The surface this binder covers is mostly strand and loop, with leucines and aromatic rings lying among polar and charged side chains. It belongs to the SMP-30/Gluconolactonase/LRE-like region domain-containing protein from Halomonas.

The target sequence is MKRLADIGISNGLAFSPDRRWLYHTDSLSRQILRYAFDVGSGTLGKGESWVDLERLGLPGVPDGAAVDSEGCYWSALYGGGRIVRFSSGGELLAEHPVPCPHPTMVAFGGPDLRTLFITTATQHLDAAGKARWPMAGSLLEMKVGVAGLAEPAFGRV

The starting design, a helical 64-residue minibinder, is MSEFERALYELFKFIDAFKFTDDDEEARRIAEEFKRYLSENFKDPESPLYKQLVELAREHGLIS

Here is the predicted structure of the unmutated complex.
């Protein structure tokens, strides 16, 4: 599993909107883990497998992710050529093909937070692969029917 | 982002790097870097925050 080392670490780490859940993508096991988070005490429960791509028959490995305003988890499936959306209960709600095999990260943006930005990689593509997938390595965008979450400002004073 | 949330993001970066490498020496280096991060950023090893970070790190093999 050289994917993370080749492009840096992207672990799909995100809180649910109500902060009752912390999600973490384990690309090597092809699982997304979920930890119960108690906002009042600041404690984190044990991680449990929430979504297992192998059990669901989904291709690739889960990489970067983002949570939308309805509490759904959007995951980039590296090597699977798609973005997938899971409900808060771990049910697969949607699959969105992308024009390359290696989406790496997703983020919501745009003025209404209904644009999903998707990063992609050329890692593990030879010249024939790059010719077949000319959009590989590009930043892609997709309009979506649900808003993301406003990102907190880093280091805000 | 709260101190605990930031610490969790840093911890999982260490965990992912530790689990991704197939070089035992690099893995030991990452584990030592995490221990240094803890000592430099947390003064009270009895705090619930510190204890939770250590417990999570231990669950993932980052510390013994």

Every structure here is computed, and every effect comes from comparing predicted interfaces rather than from measurement. The binder lays its first helix across the target's L13, F15, H24, Y35 and F37, while its third helix meets the stretch from G42 to K46. Each mutant is built on the current lead, initially the starting design, and all swaps are in the binder.

Following a swap of A to P at position 17, predicted binding is reduced. The alanine has no steady contact with the target, yet the mutant cannot be placed with confidence. Proline lacks a backbone NH and probably distorts the first helix, which carries much of the interface.

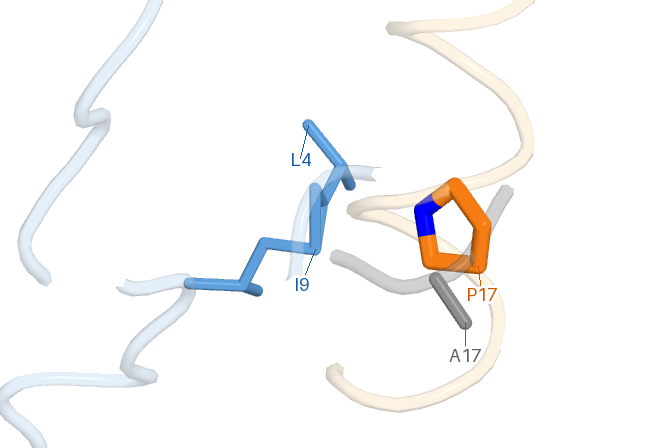
A to P at position 17 near the target's L4 and I9, with the old side chain gray, the new one orange and target residues blue. Throughout, dashed lines are the polar contacts of just the one model drawn; some don't hold up in repeat predictions, and the text doesn't count them.

What F to M at position 4, L to F at position 8 and K to M at position 19 do to predicted binding is leave it about as it is. The pose shifts. Position 4 keeps the target's G42 but gives up F37, while position 8, formerly only grazing the surface, now packs against F37, G42 and L44. The binder's E5 also reaches F37, but position 19 loses its salt bridge to the target's D26, and the binder's Q52 its hydrogen bond to G42. Gains and losses may cancel, and the lead stays.

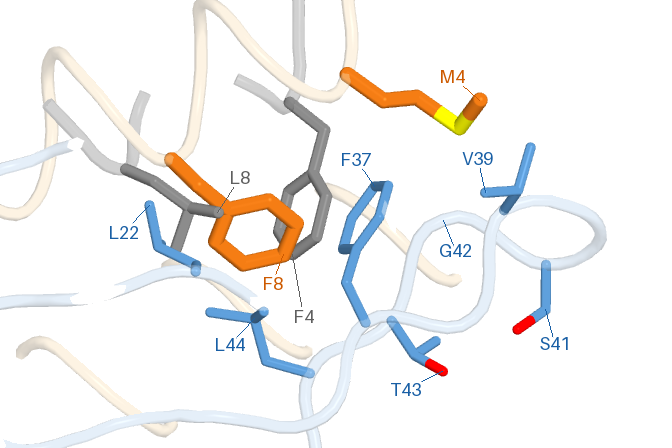
L to F at position 8 and F to M at position 4, with the target's L22, F37, G42 and L44.

Judged against the current lead, the mutant with D to V at position 16 has a looser predicted hold. The aspartate, on the first helix, hydrogen-bonds to the target's N11 and H24. Valine cannot make such bonds, which may be why no reliable pose emerges.

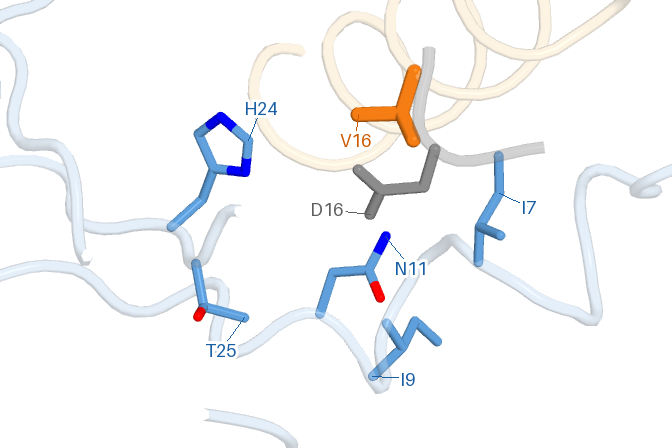
D to V at position 16, with the target's I9, N11 and H24.

The F to Y change at position 12 seems to hurt modelled binding, leaving the placement uncertain. The phenylalanine packs against the target's L13, H24 and Y35 in the middle of the interface. Tyrosine adds only a hydroxyl, so this spot probably has little room for an extra atom or no partner for a polar one.

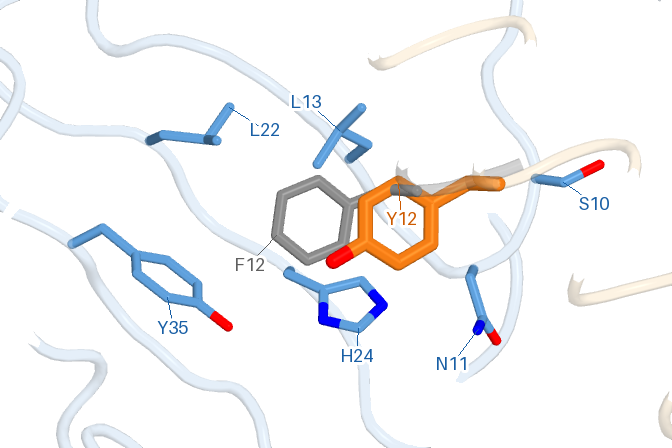
F to Y at position 12, with the target's L13, L22, H24 and Y35.

After Y to I at position 9, K to T at position 19 and E to Q at position 59, computed binding drops and the pose is in doubt. The original residues pack on the target's L13 and form salt bridges with D26 and K46, respectively. With a ring and charges removed together, no single swap can be blamed.

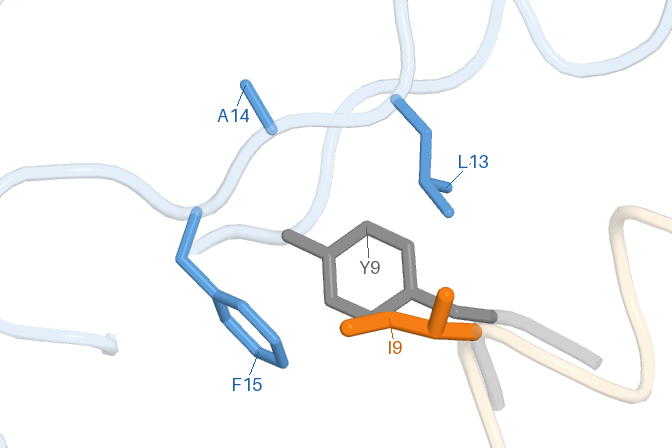
Y to I at position 9, with the target's L13, A14 and F15.

What Q to A at position 52 is expected to do to binding is weaken it. From the third helix, the glutamine hydrogen-bonds to the backbone of the target's G42 and L44 and rests against T43. A methyl group offers that backbone no polar partner, a plausible reason why the mutant finds no convincing position.

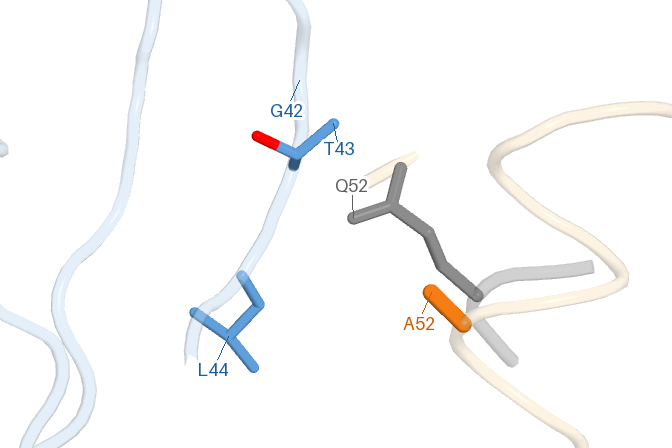
Q to A at position 52, with the target's G42, T43 and L44.

Against the current lead, the mutant with F to L at position 12, K to S at position 13 and F to Y at position 20 has a looser modelled grip and no dependable pose. In the lead, K13 only brushes the target's N11, while F20 lies against the target's N-terminal residues and L28. Losing the central ring at position 12 is a reasonable suspect, though untested alone here.

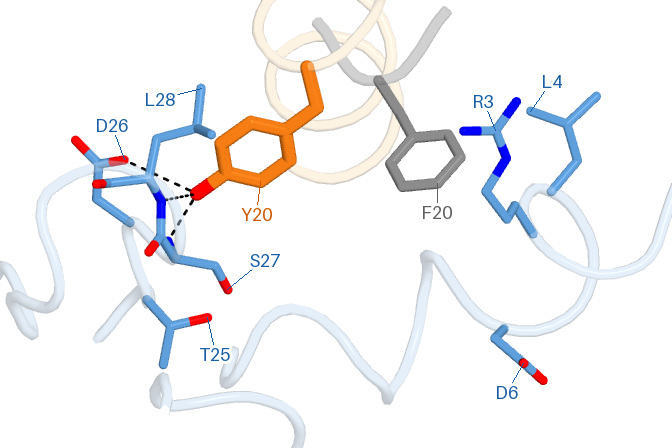
F to Y at position 20, with the target's R3, L4, D26 and L28.

The D to R change at position 16 looks harmful to predicted binding, and the docking becomes unreliable. Arginine is polar, but it is far longer than aspartate and oppositely charged, so it probably cannot reproduce the close hydrogen bonds to the target's N11 and H24.

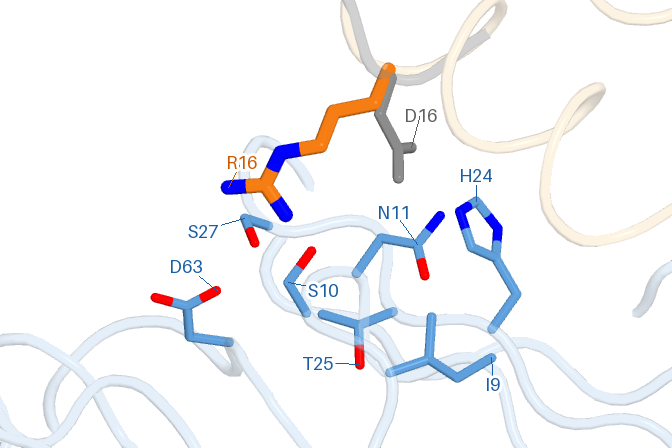
D to R at position 16, with the target's N11, H24 and D63.

Following D to E at position 16, computed binding is again reduced, with no settled pose. Glutamate keeps the charge and adds just one methylene. Taken with valine and arginine, this suggests that the site around the target's H24 needs a carboxylate at aspartate's particular reach.

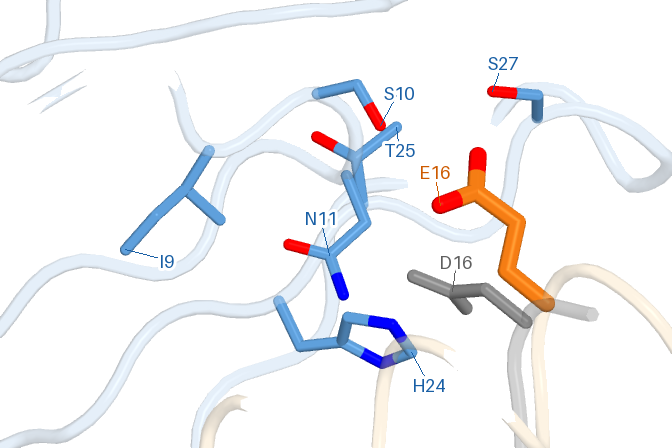
D to E at position 16, with the target's S10, N11 and H24.

What F to M at position 12, F to L at position 20 and Q to Y at position 52 do to modelled binding is weaken it. The mutant gives up the rings against the target's Y35 and L28 and puts a bulky one where glutamine meets the target's backbone. Any of these could account for its uncertain placement.

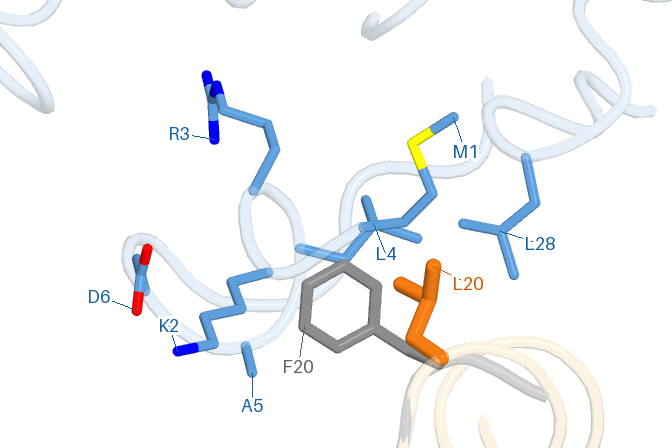
F to L at position 20, overlaid on the earlier design's pose, with the target's R3, A5 and L28.

Compared with the current lead, the mutant with E to L at position 59 is predicted to hold more loosely. The glutamate, on the third helix, pairs with the target's K46, and with leucine no trustworthy pose appears. A purely hydrophobic side chain probably suits this polar spot poorly.

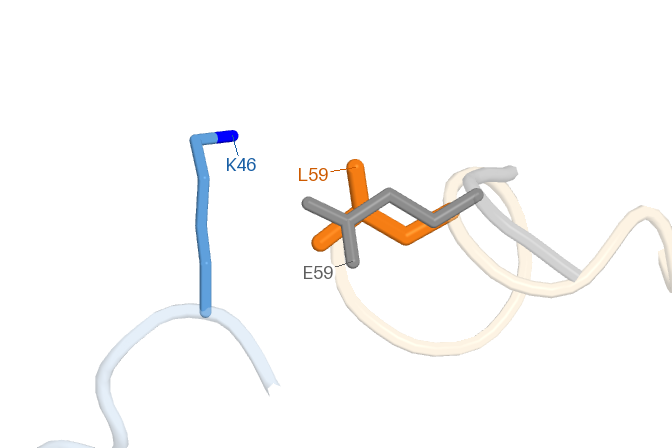
E to L at position 59, with the target's K46.

The F to W change at position 12 appears to hurt computed binding and leaves the pose unresolved. Like tyrosine, tryptophan is aromatic but larger and more polar than phenylalanine. The space between the target's L13, H24 and Y35 seems closely fitted to a plain phenyl ring.

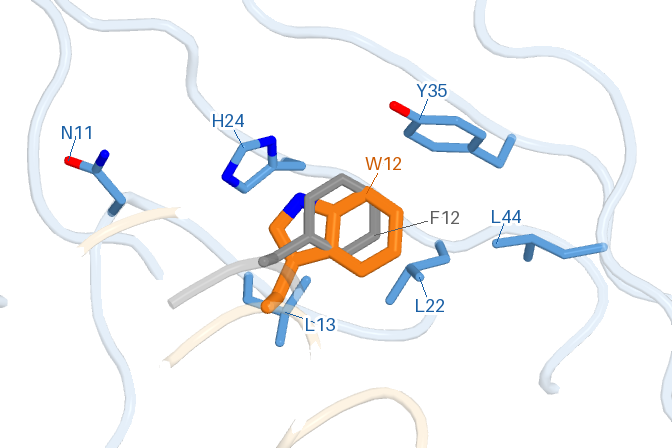
F to W at position 12, with the target's L13, H24, Y35 and L44.

Following Q to S at position 52, predicted binding is enhanced, and this mutant becomes the current lead. Serine only skims the target's G42, T43 and L44, without glutamine's hydrogen bonds, but the binder's F4 gains packing against D38, V39 and T43. A shorter side chain may let the binder settle closer. Alanine is short too, so the hydroxyl presumably matters, although these contacts do not show how.

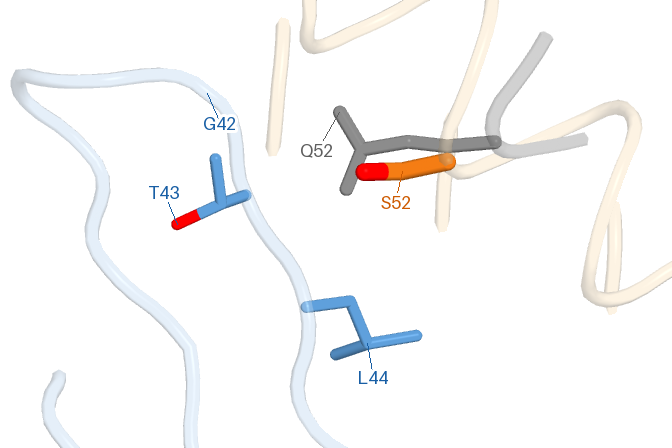
Q to S at position 52, with the target's G42, T43 and L44.

What M to I at position 1, F to Y at position 4 and L to Y at position 56 do to expected binding is weaken it, leaving no secure pose. In the lead, M1 just reaches the target's P152, and L56 lightly touches Y35 and L44. F4 is well packed against the target's F37 and the adjoining turn, where a hydroxyl might fit badly, but the effects cannot be separated.

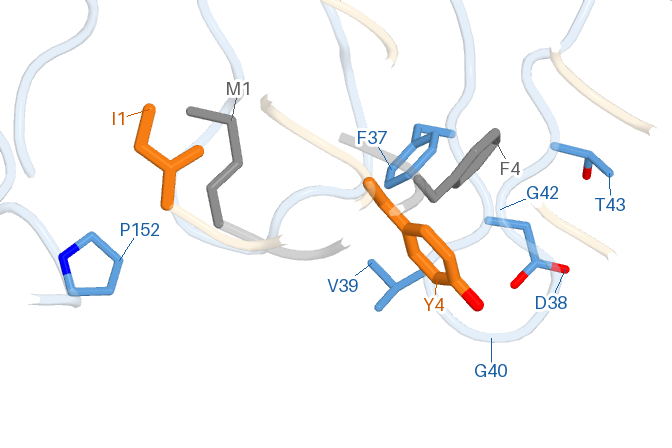
F to Y at position 4 and M to I at position 1, with the target's F37, V39, G42 and P152.

Judged against the current lead, the mutant with F to M at position 20, L to V at position 49 and E to Q at position 59 has a firmer predicted hold, and it takes over. Position 20 trades packing on the target's L28 for a slight touch on R3, and position 49 still just grazes G42. Position 59 loses its salt bridge but stays near K46. The gains lie elsewhere on the third helix, where P48 now packs on the target's G42 and L56 on Y35 and L44, while the binder's F4 lets go of D38. That helix may be better seated, though no one swap can take the credit.

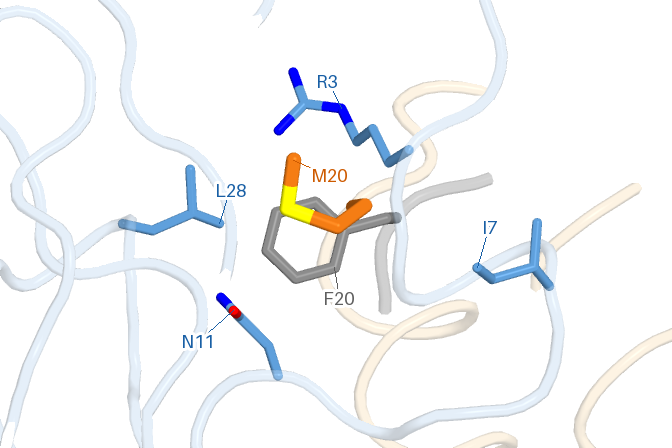
F to M at position 20, with the target's R3, I7 and L28.

The L to V change at position 11 seems to help modelled binding greatly, and it is carried forward. Neither side chain at this first-helix position makes steady contact with the target. Even so, the binder's S52 gains a hydrogen bond to the backbone of the target's L44, and Q59 gains one to that of G47. The smaller residue may alter how the helices pack together, but that is an inference.

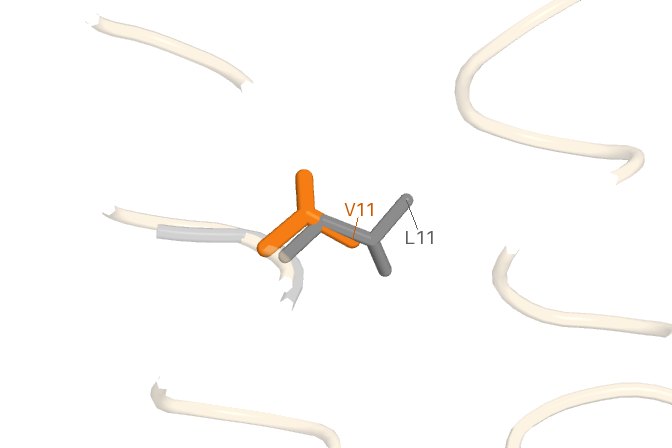
L to V at position 11, with no target residue close enough to be drawn.

This mutant is the best overall, with a confidently modelled interface and far better predicted binding than the start. It carries V11, M20, V49, S52 and Q59.

Its sequence is MSEFERALYEVFKFIDAFKMTDDDEEARRIAEEFKRYLSENFKDPESPVYKSLVELARQHGLIS

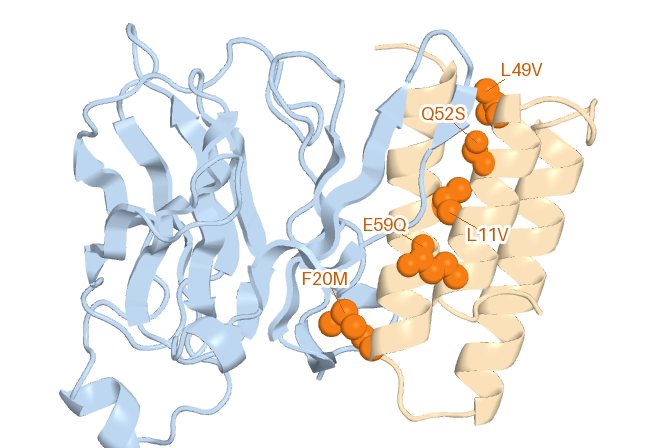
The final complex, with the target pale blue, the binder pale orange and the side chains that differ from the start as orange spheres.

For this target, the predictions favor an intact first helix with a hydrophobic face: phenylalanine at position 12 against the target's L13, L22, H24 and Y35, supported by the binder's F4 and L8 on F37 and Y9 on L13 and F15. They favor aspartate at position 16 to hydrogen-bond with the target's H24. The binder's E5 and K19 also pair with the target's R19 and D26, though neither is tested alone.

On the third helix, they favor a small polar serine at position 52 and a polar residue at position 59, which need not be charged, both meeting the target's backbone, with L56 packed between them on the target's Y35 and L44. Away from the interface, they prefer valine to leucine at position 11. They argue against proline at position 17, larger rings at 12, valine or longer charged side chains at 16, alanine at 52 and leucine at 59.